The site on this target, a tRNA ligase phosphodiesterase domain-containing protein, poses a mixed chemical problem. Its strands offer aliphatic and aromatic side chains beside an arginine, while its loops present backbone groups that need hydrogen-bond partners. The nanobody has to accommodate both. All structures and binding effects described here are computed predictions rather than measurements.

Target: MQPSTSKGILWGVIQSPLTIPKRYPYGTPHHITLQFGVEREDWKHLEGVEFQASTLYEAWNSKIQAMTVRIPPSIPCQIKTPHISISWRDGVKPYESNLMLASEFDSQIIVSAYKFKIEFLEWIA

Starting nanobody: DVQLVESGGGLVQPGGSLRLSCAASESIVGTNDMAWYRQGPGEQRELVAVILIDGRAIYADSVKGRFTISRDNAKNMVYLLMSNLRPEDTAVYYCNRLQDGPWGQGTQVTVSS

Here is the predicted structure of the unmutated complex.
Amino acid sequence: MQPSTSKGILWGVIQSPLTIPKRYPYGTPHHITLQFGVEREDWKHLEGVEFQASTLYEAWNSKIQAMTVRIPPSIPCQIKTPHISISWRDGVKPYESNLMLASEFDSQIIVSAYKFKIEFLEWIA
Amino acid sequence: DVQLVESGGGLVQPGGSLRLSCAASESIVGTNDMAWYRQGPGEQRELVAVILIDGRAIYADSVKGRFTISRDNAKNMVYLLMSNLRPEDTAVYYCNRLQDGPWGQGTQVTVSS
């Protein structure tokens, strides 16, 4: 039996309906990335933990739309600008929200909150 | 422990201007996204303006074009210049880091004739 060396993503999966209109045709809002490229065993104790995150601002450019959120301090997050990818154009990857948030974007403040449950997505070796 | 001290509030007539200041006890202003919030009577605290680390400002629709957020990293200060004030701007105003942190006492702004 191979020891679990599987890397993956610790993420918060949305548990409440998203109320933000989509700007682009693709996208199913699903999660906030909390830890990227980490070992499951190091984070297993957080699986199933529920939390609420309040919205800060919507951000979009010509390709992709995201909603930034505030993560409670009790929830470990390595991501500098935590967000949920909302919608995008054909051929755009949801990872591109990170590129947009580090570059130019249009924005507006949105006042809301959503519930999340921590899960782990293993990458298949 | 970070302390935040808001000041500059007061009573002002509709159409007037005020400049709010926020002093942080630690050197956090240049290394964090900073924000102003406000809370009216019986209401939840709402985000009004954000200044990102890179200097870009983001505003709630209700204040866009009338309010300007700014900061002085060397003095560890955040400011909110409020122009063309309206009665609905009446609230206690708070500054903070955009991600969580302790709250100050706030500064009261009252817009009334």

Numbering runs sequentially along each chain, not by an antibody scheme. Each round is compared with the parent sequence, the best design up to that point.

The first round makes D100N in CDR3, where the aspartate only brushes the target's Arg70 and Pro73. The replacement is predicted to be affinity-neutral, and the parent stays. Asn100 hydrogen-bonds through its backbone to Arg70, with no evident benefit.

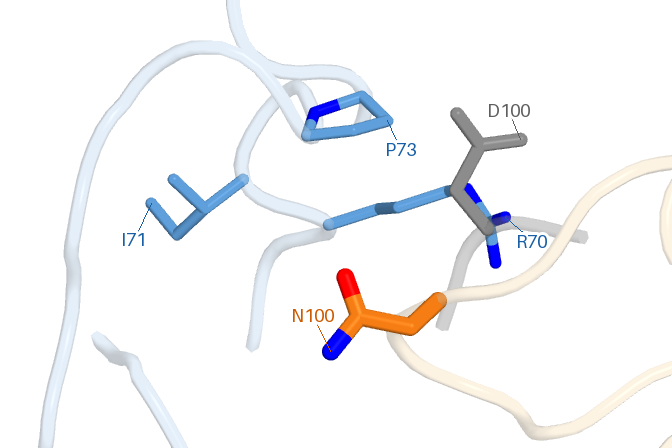
D100N near target Arg70, Ile71 and Pro73, with the old side chain gray, the new one orange and the target's residues blue. Dashes in these pictures mark polar contacts in a single prediction; only those that persist from model to model count as bonds in the text.

Next comes Y59A in CDR2, removing a tyrosine that grazes the target's Ile109. Per the model, it probably lowers affinity sharply, and it is dropped. No reliable binding arrangement emerges. So light a contact cannot explain this; the tyrosine may support the nanobody's own structure.

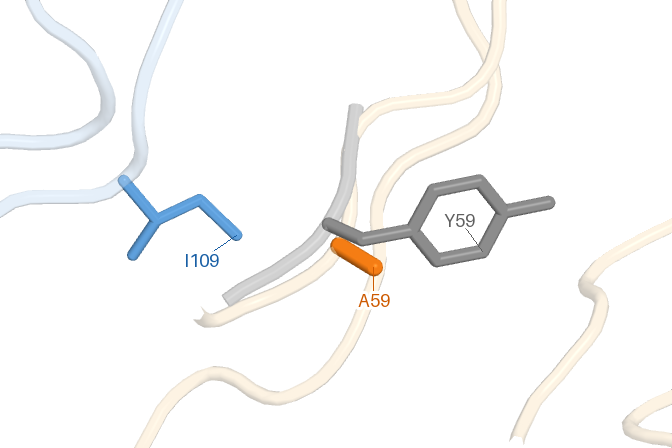
Y59A beside target Ile109.

Round three combines R56Q and D100S. Arg56, in CDR2, hydrogen-bonds to the backbone of target Ser103 and lies against Phe105, while Asp100 is peripheral. The pair greatly decreases predicted affinity and is discarded. Again the complex cannot be placed with confidence. Losing the arginine's contacts is a plausible cause, but the replacements cannot be separated.

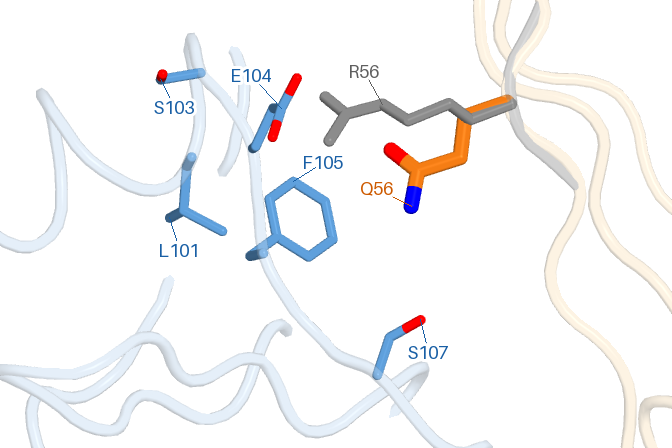
R56Q, laid onto the parent's pose, near target Ser103, Glu104 and Phe105.

I53L alters a CDR2 residue that just reaches the target's Lys80. Computed affinity afterwards is essentially unchanged, so isoleucine stays. Leucine makes the same glancing contact, suggesting that branching matters little here.

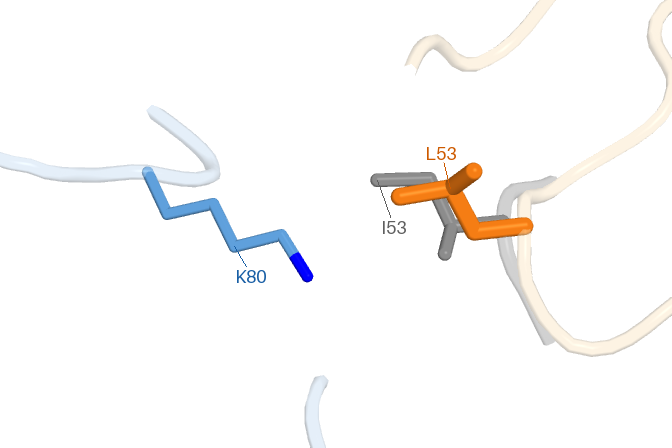
I53L beside target Lys80.

Q99P replaces a CDR3 glutamine that hydrogen-bonds to the backbone of target Val69 and Ile71. The predicted binding outlook is positive, and this becomes the parent sequence. Pro99 rests against the target's Pro82 and uses its backbone to hydrogen-bond with Arg70 and the main chain of Ile71. Binder Asn96 and Gly101 also gain bonds to Arg70, and binder Thr31 to Lys80. Proline probably restrains the loop in a shape that suits these partners.

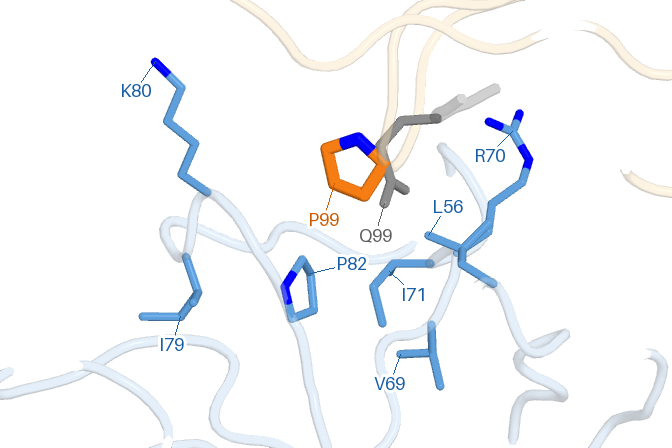
Q99P among target Val69, Arg70, Ile71 and Pro82.

Round six makes L52N in CDR2, where leucine now sits against the target's Tyr57 and Phe105. The model classes it as strongly affinity-enhancing, and it is carried forward. Asn52 only skims Tyr57, Leu101 and Phe105, but its neighbors engage: binder Val50 meets Tyr57, Ile53 meets Lys80, and Asp33 hydrogen-bonds to target Thr81, although Thr31 loses its bond. A compact polar residue may let the surrounding surface seat more closely.

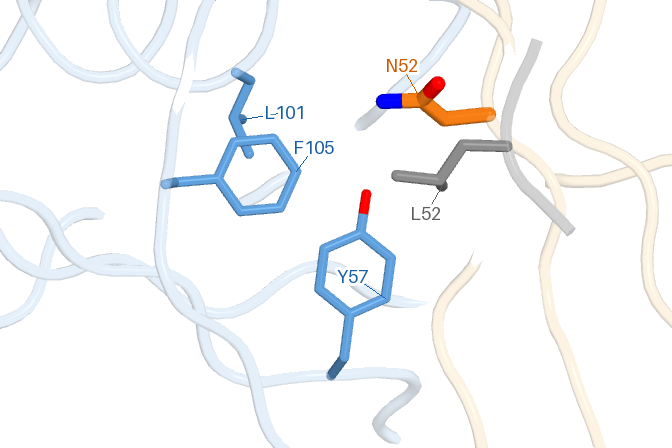
L52N near target Tyr57, Leu101 and Phe105.

Y59L revisits the tyrosine at the edge of target Ile109. Per the model, it probably leaves affinity about where it was, and the parent stands. Leucine touches Ile109 just as lightly, and binder Arg56 loses its bond to Ser103. Set beside alanine, this suggests that position 59 needs some bulk, though not necessarily a ring.

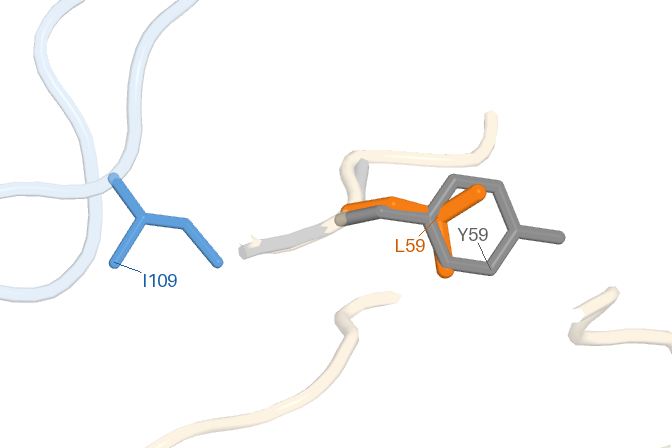
Y59L beside target Ile109.

Round eight pairs R56K with D100N. Arg56 bonds to the backbone of target Ser103 and contacts Glu104 and Phe105, while Asp100 now leans on Ile71. Together they increase predicted affinity, and both enter the parent sequence. Lys56 lies along Phe105 and hydrogen-bonds to its backbone. Asn100 keeps Ile71 and adds a bond to the backbone of target Ile75, plausibly because an amide can donate to a carbonyl where a carboxylate cannot. D100N alone was neutral in an earlier parent, so neither replacement can claim the gain.

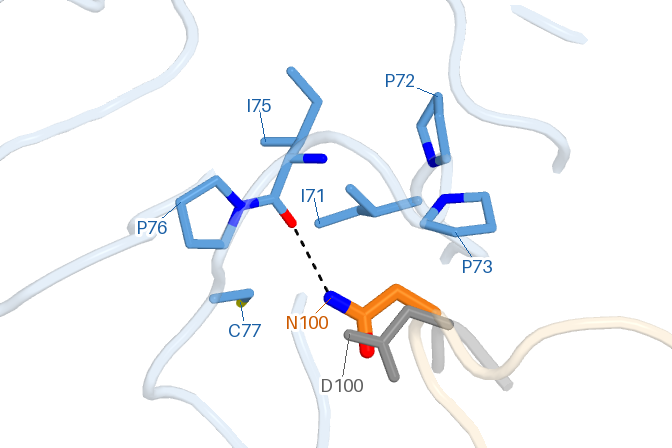
D100N near target Ile71, Pro73 and Ile75.

Y59V and N100K follow, replacing the tyrosine near target Ile109 and the asparagine that engages Ile71 and Ile75. Modelled affinity is reduced, and neither is kept. Val59 still grazes Ile109. Lys100 spreads across target Ile71, Pro72 and Pro73, bonding to Arg70 and to the backbone of Pro73 and Ile75, but binder Leu98 and Gly101 lose their hold on Arg70. The cost could lie there or in valine's smaller size.

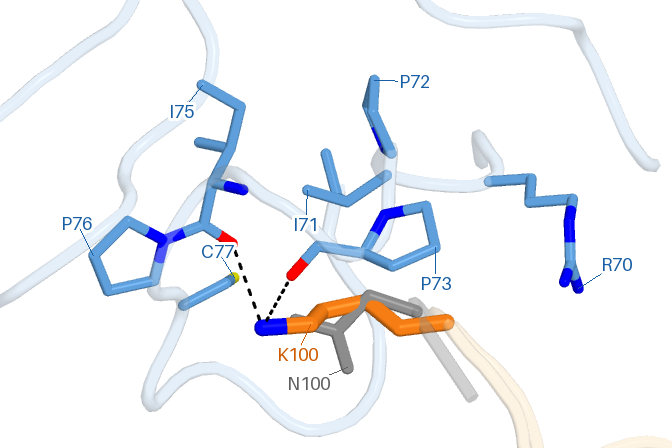
N100K along target Arg70, Ile71, Pro72, Pro73 and Ile75.

Round ten joins N32Q, at a CDR1 residue marginally touching target Lys80, with K56F, at the lysine bound to Phe105. The predicted outlook is strongly negative, and the parent is retained. Gln32 finds no steady partner, though binder Thr31 regains its bond to Lys80. Phe56 still contacts Phe105 but has no side-chain donor for its backbone, which may account for part of the loss.

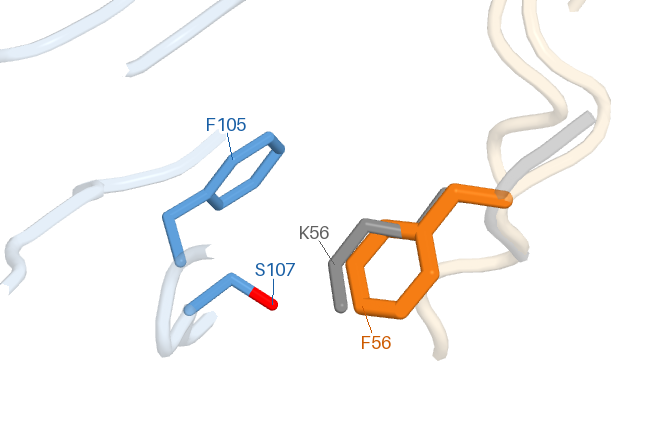
K56F near target Phe105 and Ser107.

N52M replaces the asparagine that now skims target Leu101 and Phe105. It is predicted to be strongly affinity-reducing and is set aside. Methionine presses against Tyr57 and Phe105, and CDR3 gains some contacts, but binder Asp33 loses Thr81, Val50 loses Tyr57, and Lys56 no longer lies against Phe105. As with leucine, a larger hydrophobe seems to make its own contacts at its neighbors' expense.

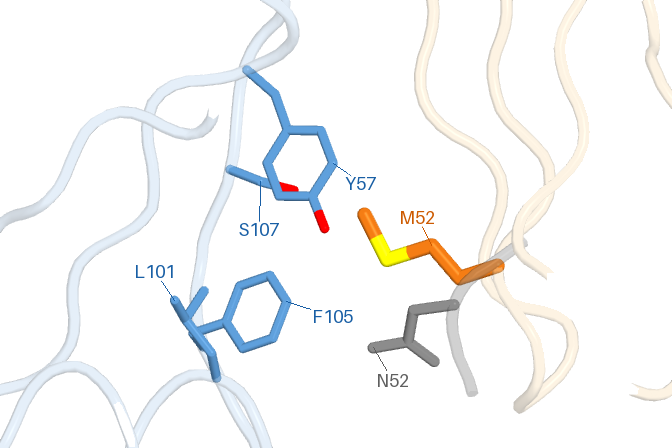
N52M near target Tyr57, Leu101 and Phe105.

I58S changes a CDR2 isoleucine nestled among the target's Tyr57, Phe105, Ser107 and Ile109. Per the model, it probably weakens binding severely, so isoleucine stays. Serine hydrogen-bonds to Ser107 and still reaches Ile109 but loses both aromatic rings. The polar bond apparently cannot repay the lost nonpolar burial.

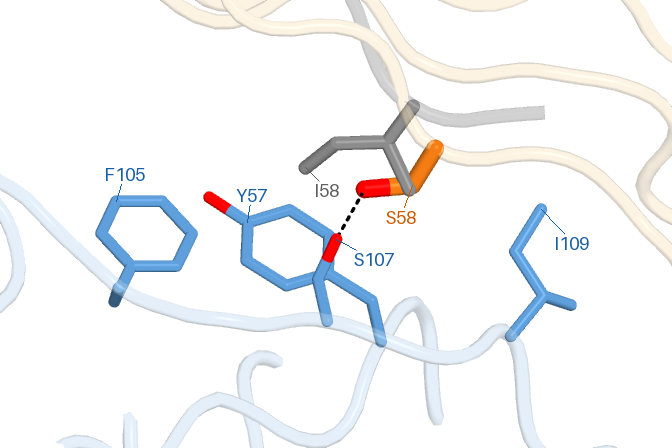
I58S among target Tyr57, Phe105, Ser107 and Ile109.

D54T alters a CDR2 aspartate in faint contact with target Leu101, Ala102 and Ser103. The change does little to predicted affinity and is not adopted. Thr54 settles against Ala102 while binder Ile53 loses Lys80, perhaps an even trade.

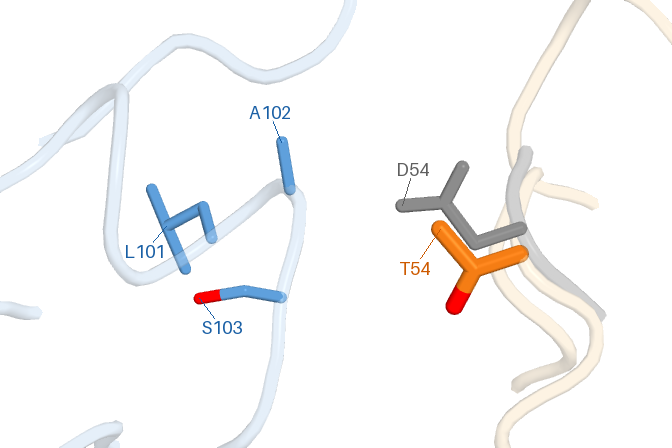
D54T near target Leu101, Ala102 and Ser103.

Round fourteen applies P99Q and N100D, restoring the starting residues where proline engages target Ile71 and Pro82, and asparagine engages Ile71 and Ile75. Computed affinity is greatly reduced, and the parent stands. The nanobody shifts, leaving both residues only in passing contact with Arg70. New interactions appear, including a salt bridge from binder Asp54 to target Lys80, but contacts with target Leu56, Tyr57 and Thr81 are lost. The Pro99–Asn100 pair seems to help position the whole interface.

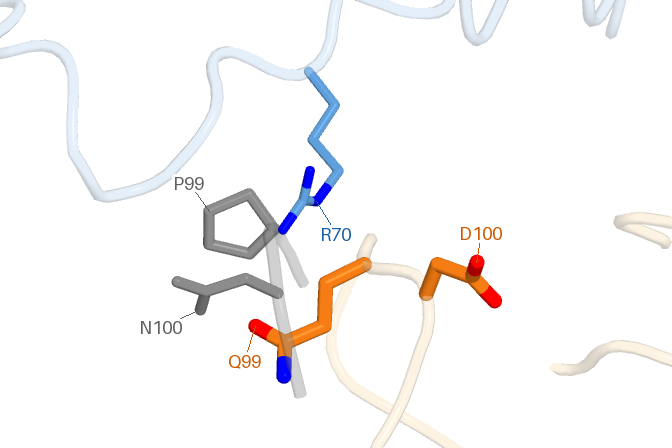
P99Q and N100D near target Arg70, with the old binder laid onto the new pose.

L98E replaces a CDR3 leucine lying against the target's Leu56 and Arg70. The outlook for binding is computed to be strongly negative, and leucine is kept. Glutamate forms a salt bridge with Arg70 and still touches Leu56, but binder Asp33 loses Thr81 and Asn100 loses its packing with Ile71. Desolvating a charge beside a leucine probably costs more than the salt bridge returns.

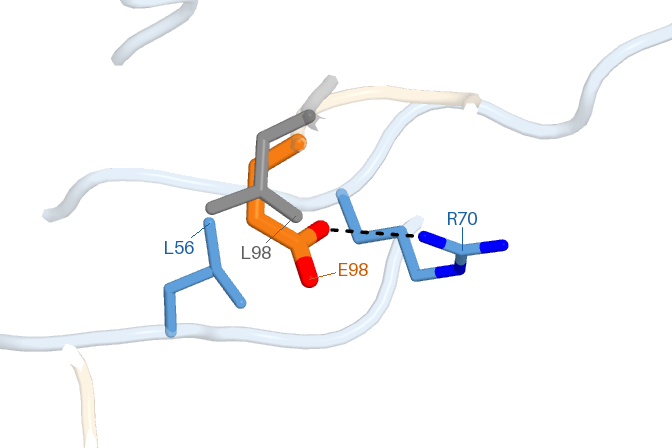
L98E beside target Leu56 and Arg70.

I58F puts a ring in place of the isoleucine surrounded by target Tyr57, Phe105, Ser107 and Ile109. The model classes it as strongly affinity-reducing, and it is not kept. Phenylalanine touches the same residues, so the contacts do not explain the loss; its size or flat shape may fit poorly.

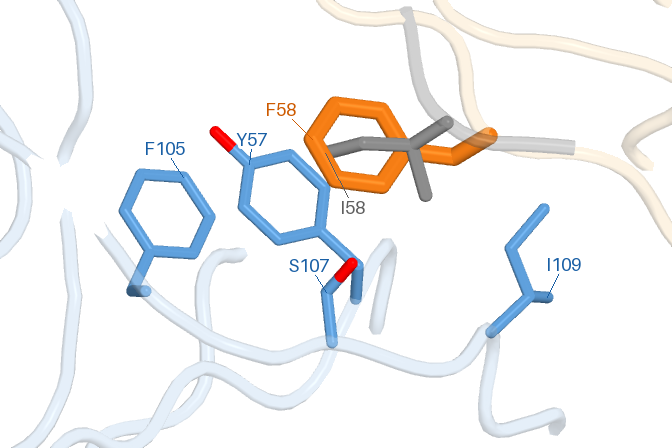
I58F among target Tyr57, Phe105, Ser107 and Ile109.

The best design overall comes from round eight and carries L52N, R56K, Q99P and D100N. It is predicted to bind far better than the starting nanobody, with a confidently modelled interface.

Final nanobody: DVQLVESGGGLVQPGGSLRLSCAASESIVGTNDMAWYRQGPGEQRELVAVINIDGKAIYADSVKGRFTISRDNAKNMVYLLMSNLRPEDTAVYYCNRLPNGPWGQGTQVTVSS

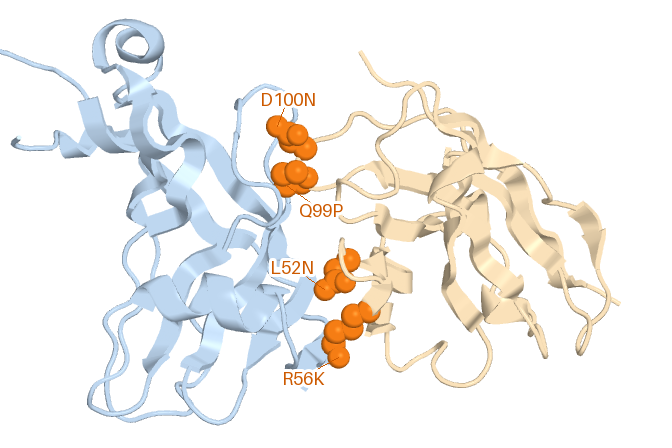
The whole final complex, with the target pale blue, the binder pale orange and side chains that differ from the start as orange spheres.

The predictions favor a binder that serves two regions of this target. Around the target's Arg70, Ile71 and Pro82, they favor a CDR3 with leucine at 98, proline at 99 and, in that setting, asparagine at 100, with binder Asn96, Gly101 and Trp103 also engaging the arginine. Across the target's Tyr57, Phe105 and Ile109, they favor a medium-sized aliphatic residue, isoleucine, at 58 and a compact polar one at 52, apparently allowing binder Val50 to reach Tyr57 and Asp33 to reach Thr81. Lysine suits position 56, although it was never tested alone.

Binder positions 53 and 54 tolerate the modest changes tried, and 59 accepts tyrosine or leucine. The predictions argue against alanine at 59, leucine or methionine at 52, serine or phenylalanine at 58, and glutamate at 98, even where the new side chain offers an attractive contact of its own.